# Nanobody variants against small ribosomal subunit protein uS15

Target, small ribosomal subunit protein uS15: MTTSSKEDLIKEFATKDGDTGSPEVQVALATHKILNLTLHLEQNPKDNHSRRGLLKVISKRRRIVNYLAEKDSDRYKDLIKKVNLSK

Starting nanobody (VHH), numbered sequentially along the chain: QVQLQESGGGLVQAGGSLRLSCTTSGRTSSILAVSWFRQAPGEEREFVGAIGGTGSKADYADSVKGRFTISRDNAKNTFYLQMNSLKTEDTAVYYCAARLWYGDGSILDKRYWGQGTQVTVSS

All structures were modeled, and the effects on binding are estimates that have not been tested by experiment.

## CDR3 and the contact with target Glu42

Round 1 changed binder Ser106 to Trp in CDR3, where the serine had only grazed target Ile58 and Arg62. The edit was predicted to be neutral for binding, and the starting design remained the running best. The tryptophan found no steady partner, the pose shifted, and binder Ile107 came away from target Ile58. The extra bulk apparently added no useful packing.

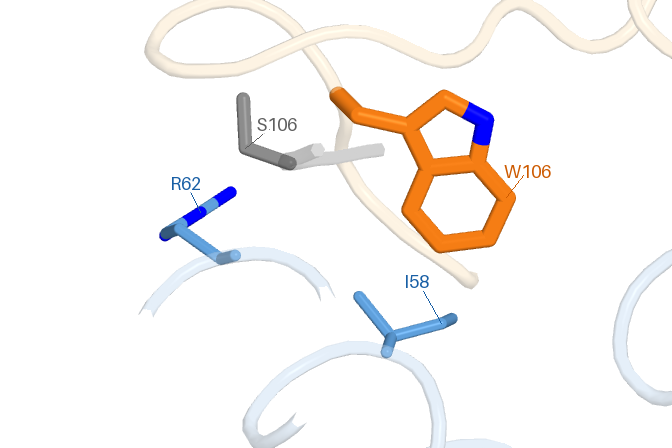
Ser106 to Trp near target Ile58 and Arg62, with the old binder laid onto the new pose, the old side chain gray, the new one orange and target residues blue. Only one of the repeated predictions is pictured each time, with dashes for its possible hydrogen bonds; the text follows the consensus of the predictions, so the two can differ.

Round 2 changed binder Ser35 to His in CDR1, replacing a hydroxyl that had hydrogen-bonded to target Glu42. The prediction classed the mutant as strongly affinity-reducing, and it was dropped. The variant could not be placed on the target with confidence, so crowding by the larger ring is only a possible explanation.

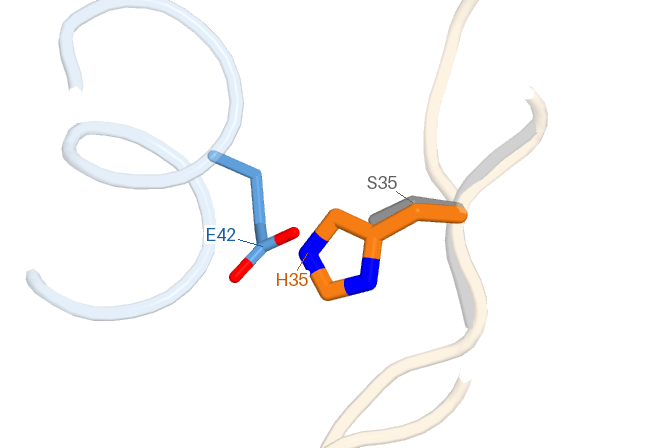
Ser35 to His beside target Glu42, with the variant laid onto the earlier design's pose.

Round 3 changed binder Gly105 to Leu, at a CDR3 position that had lightly touched target Ile58, Arg61 and Arg62. Predicted affinity stayed near that of the running best, which was retained. The leucine packed against target Leu55 in a shifted pose, and binder Lys57 reached target Asn36, but binder Ile107 lost target Ile58. The gains and the loss may have canceled.

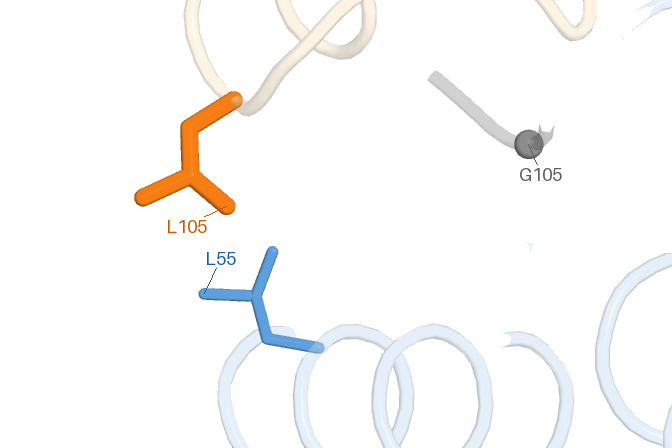
Gly105 to Leu near target Leu55, with the old binder laid onto the new pose.

Round 4 changed binder Gly103 to Val, also in CDR3, where the glycine had brushed target Arg61, Val65 and Ile80. This is best thought of as a neutral edit for modeled binding, and it was not kept. The valine rested against target Ile80 and binder Ser56 met target Thr2, but these additions seemed to contribute little.

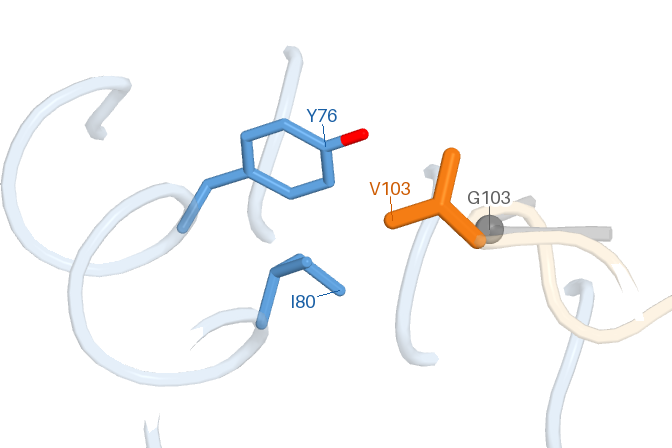
Gly103 to Val with target Tyr76 and Ile80.

## CDR2 near target Leu35

Round 5 changed binder Ser56 to Met. The serine had made only marginal contact with target Leu35. In the prediction, the edit appeared to compromise binding, and serine stayed. No reliable pose emerged, leaving no contacts to explain the decline.

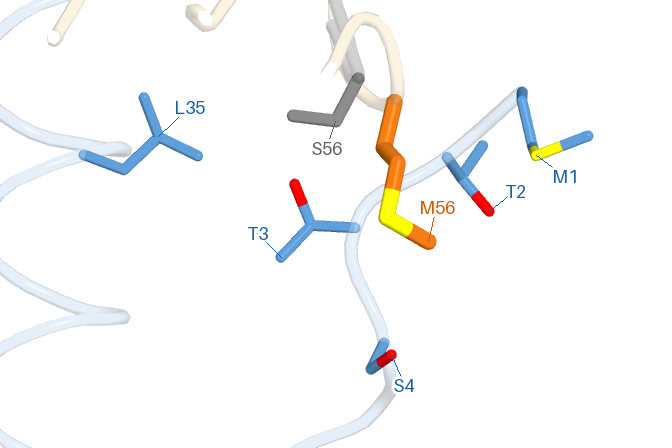
Ser56 to Met with target Met1, Thr2, Thr3, Ser4 and Leu35.

## CDR3 around target Arg61

Round 6 changed binder Tyr102 to Ile, removing a ring that had just reached target Arg61. The edit was computed to be favorable for binding, and the variant became the running best. The isoleucine had no steady contact with the target, but binder Ser106 gained a hydrogen bond to target Arg62. The benefit was probably indirect, perhaps because the loop settled differently without the bulky ring.

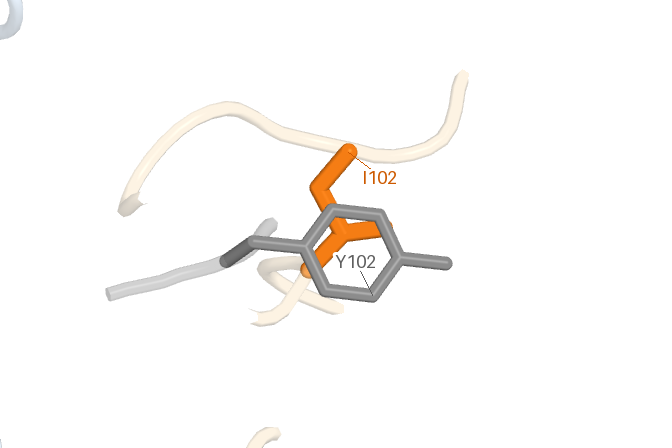
Tyr102 to Ile, with no target residue close enough to be drawn.

Round 7 changed binder Trp101 to Asp. The tryptophan had lain against target Thr31, Ile34, Arg61 and Lys87. The mutant's predicted classification was strongly affinity-enhancing, and Asp101 joined Ile102 in the running best.

The aspartate formed a salt bridge with target Arg61, and the pose shifted. Binder Leu108 now packed against target Arg51, Leu54 and Leu55, while the hydrogen bond from binder Ser106 to target Arg62 disappeared. A small carboxylate complements a positively charged arginine, and removing the indole may also have let CDR3 seat its leucine on the target helix. A large side chain with broad contacts is not necessarily the best fit for its site.

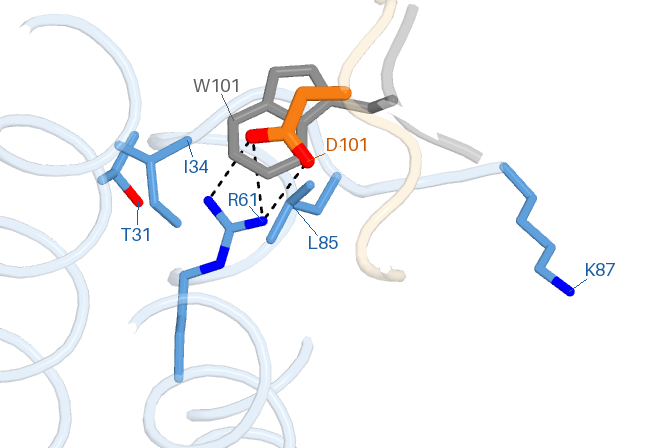
Trp101 to Asp with target Thr31, Ile34, Arg61, Leu85 and Lys87.

## CDR1 along the target helix and C-terminus

Round 8 changed binder Leu32 to Tyr, where the leucine had packed against target Leu35 and Thr38. Relative to the running best, predicted affinity decreased sharply, and the edit was discarded. The tyrosine hydrogen-bonded to the backbone of target Thr31 and Leu35 and leaned on Ile34 and Leu35. However, it did not keep the packing with target Thr38, and binder Ile107 lost target Ile58. The longer, more polar side chain may have disturbed a close fit that its hydrogen bonds could not replace.

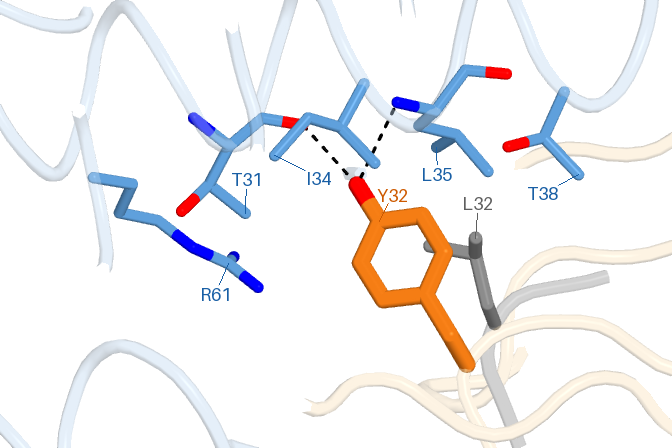
Leu32 to Tyr with target Thr31, Ile34, Leu35, Thr38 and Arg61.

Round 9 changed binder Arg27 to Lys. The arginine had skimmed Lys87, the target's terminal residue. The swap amounted to a neutral edit for predicted binding and was not carried forward. The new lysine hydrogen-bonded to the backbone of target Lys87, while binder Leu108 lost its packing against target Arg51. Keeping the same charge at a peripheral position probably changed little overall.

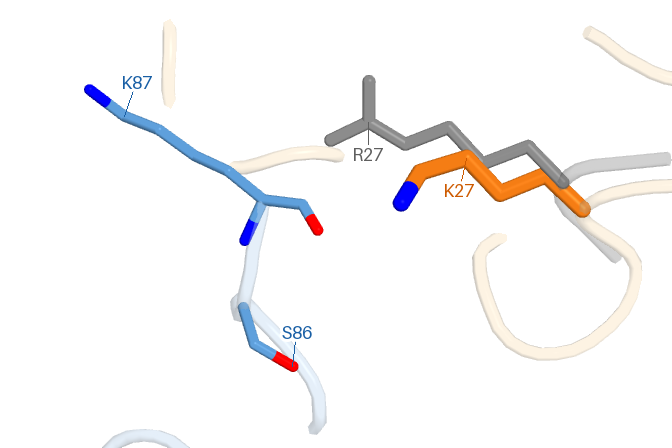
Arg27 to Lys with target Ser86 and Lys87.

Round 10 changed binder Ala33 to Trp, where the alanine had been in slight contact with target Thr38 and Leu39. As modeled, the edit appeared to compromise binding severely, so alanine stayed. The tryptophan spread across target Leu35, Thr38, Leu39 and Glu42 and hydrogen-bonded to Thr38. Hydrogen bonds also formed from binder Arg27 to the backbone of target Ser86 and from binder Asp59 to target Gln43, but the one between binder Ser35 and target Glu42 broke. The ring likely acted as a wedge in a space suited to a methyl group.

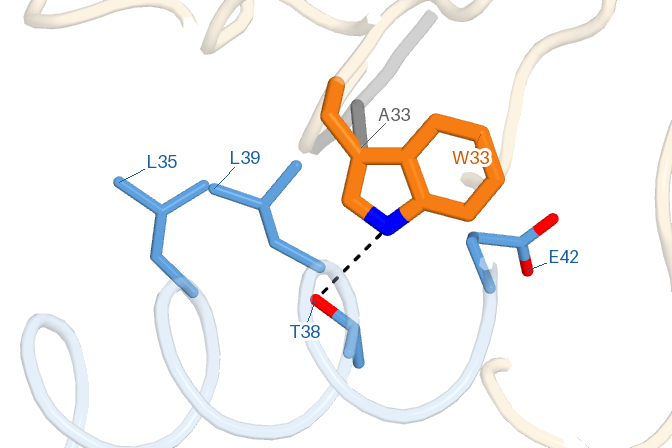
Ala33 to Trp with target Leu35, Thr38, Leu39 and Glu42.

## CDR3 at target Ile58 and Glu42

Round 11 changed binder Gly105 to Lys. In the running best, this glycine only grazed target Ile58. The edit was predicted to be neutral for binding and was left out. The lysine lay against target Leu55, as leucine had in round 3, suggesting that the position had room for a side chain but gained little from that contact.

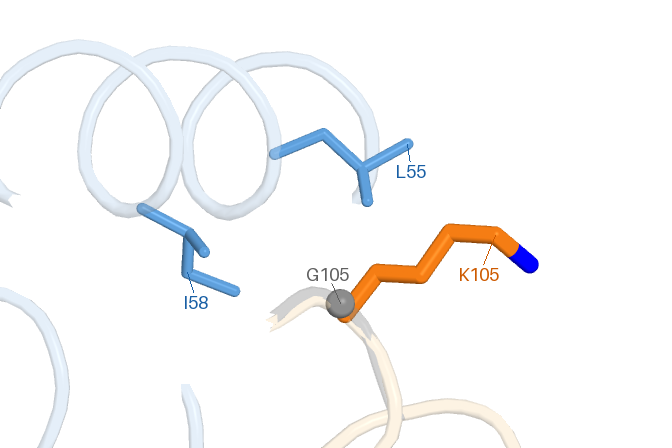
Gly105 to Lys with target Leu55 and Ile58.

Round 12 changed binder Arg99 to Pro. The arginine had both packed against target Glu42 and formed a salt bridge with it. The mutant was computed to be strongly affinity-reducing and was rejected. Its pose was too uncertain to interpret. Proline cannot supply the positive charge and also restricts the backbone, so either effect could have contributed.

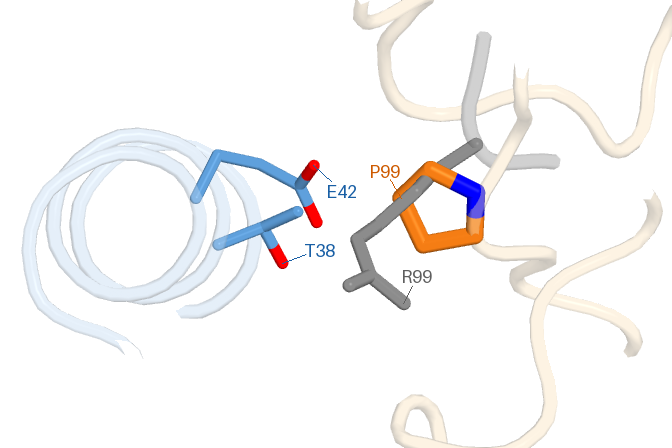
Arg99 to Pro with target Thr38 and Glu42.

Round 13 changed binder Ile107 to Gln, replacing a side chain that had rested on target Ile58. Modeled affinity decreased against the running best, which kept its isoleucine. The glutamine made no lasting target contact. Binder Leu108 picked up target Ile58 but let go of Arg51, and binder Asp59 hydrogen-bonded to target Gln43. A polar amide was probably a poor substitute on this hydrophobic patch.

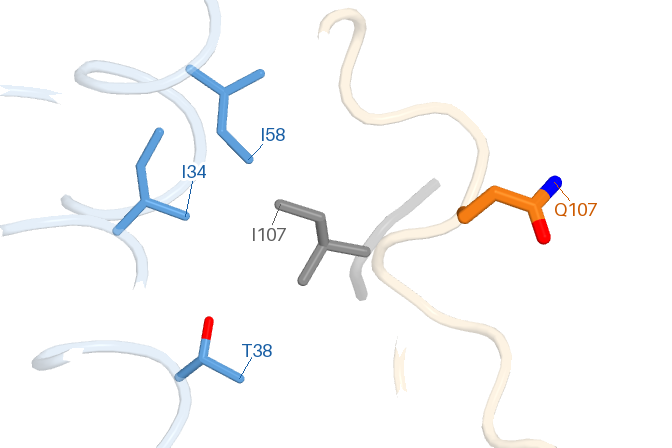
Ile107 to Gln with target Ile34, Thr38 and Ile58.

## Around target Glu42 and the C-terminal loop

Round 14 changed binder Ser35 to Lys, removing the serine's hydrogen bond to target Glu42. The prediction marked this mutant as strongly affinity-reducing, and it was set aside. As with histidine, there was no dependable pose. Although lysine's charge complements glutamate, its long side chain may simply not have fit.

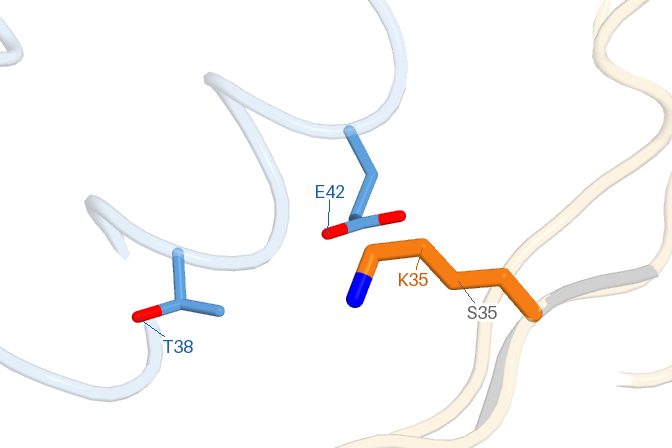
Ser35 to Lys near target Thr38 and Glu42, with the variant laid onto the earlier design's pose.

Round 15 changed binder Ile102 to Asp in CDR3, where the isoleucine now brushed target Leu85. Expected affinity was maintained, and the running best kept Ile102. The aspartate only skirted target Leu85 and Lys87, while binder Leu108 traded target Leu55 for Leu41. Since hydrophobic and charged residues fared alike here, the gain in round 6 may have owed more to removing tyrosine than to adding isoleucine.

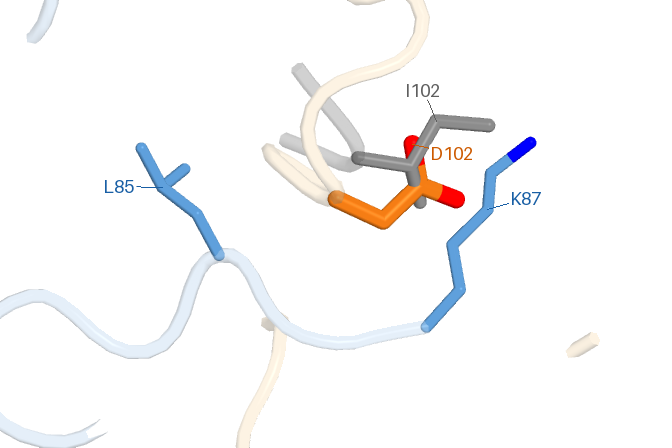
Ile102 to Asp with target Leu85 and Lys87.

Round 16 changed binder Ala50 to Ile in CDR2. The alanine had scarcely reached target Leu39. The edit can be read as a downgrade to predicted binding, and it was not adopted. The isoleucine packed against target Leu39 and Glu42, and binder Asp59 gained a hydrogen bond to target Gln43. These added contacts did not explain the decline, though nonpolar bulk beside the charged glutamate may have carried a cost.

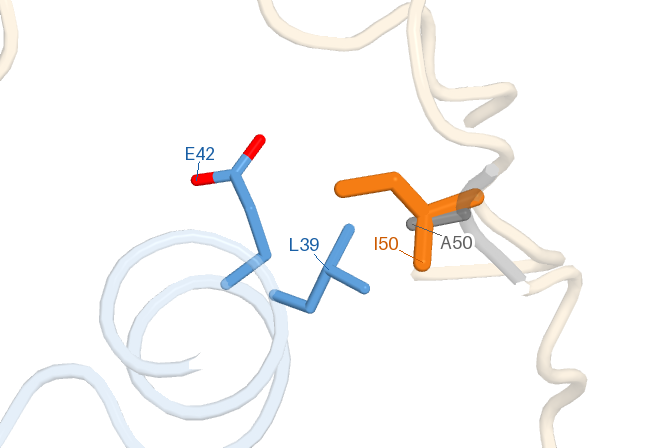
Ala50 to Ile with target Leu39 and Glu42.

Round 17 changed binder Ser35 to Val, again replacing the hydroxyl bonded to target Glu42. By the prediction, the edit appeared neutral for binding, and serine was retained. The valine packed against Glu42, binder Arg99 moved its packing from that glutamate to target Thr38, and binder Leu108 lost target Leu55. Taken with histidine and lysine, this suggested that small size mattered more at position 35 than the hydrogen bond itself.

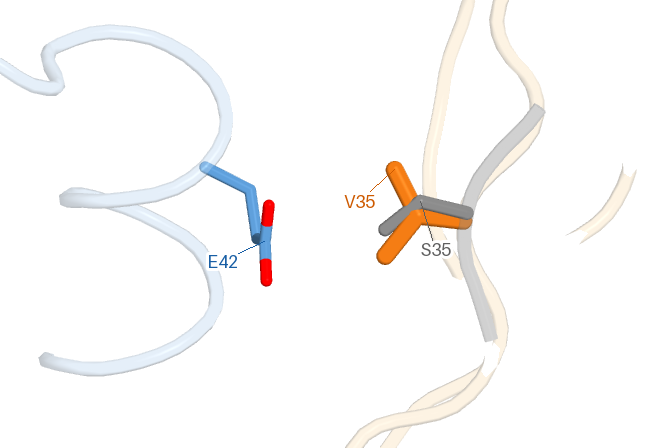
Ser35 to Val beside target Glu42.

## The whole interface

The overall best design came from round 7 and carried Tyr102 to Ile and Trp101 to Asp. It was predicted to bind far better than the start, with moderate confidence in the modeled interface.

Final nanobody: QVQLQESGGGLVQAGGSLRLSCTTSGRTSSILAVSWFRQAPGEEREFVGAIGGTGSKADYADSVKGRFTISRDNAKNTFYLQMNSLKTEDTAVYYCAARLDIGDGSILDKRYWGQGTQVTVSS

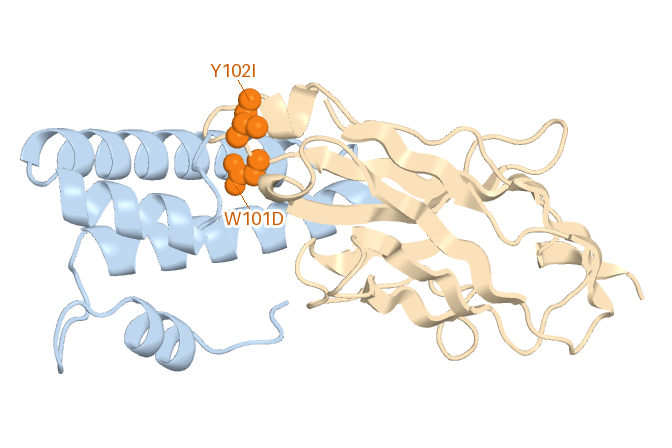
The whole final complex, with the target pale blue, the binder pale orange and the side chains that differ from the start as orange spheres.

The predictions favored a binder that matched the target's charges and covered its hydrophobic helical surface. Binder Arg99 and Arg111 supplied positive charge to target Glu42, with a small residue, serine or valine, close by at binder position 35. A short acidic side chain at binder position 101 paired with target Arg61. Aliphatic residues suited the packing sites: binder Leu32 on target Leu35 and Thr38, binder Ile107 on target Ile58, and binder Leu108 on target Arg51, Leu54 and Leu55. Binder Phe47 lay against target Glu42 and Gln43, and binder Lys57 met target Thr3, Leu35 and Asn36, though these, like Leu108 and Arg111, were never edited.

On the binder, the predictions argued against large side chains at positions 33, 35 and 50, tyrosine at 32 or 102, tryptophan at 101, methionine at 56, proline at 99 and a polar amide at 107. The edits tried at 27, 103, 105 and 106 made little difference. Added bulk often created contacts without improving predicted binding, and the largest gain came with a smaller side chain of complementary charge.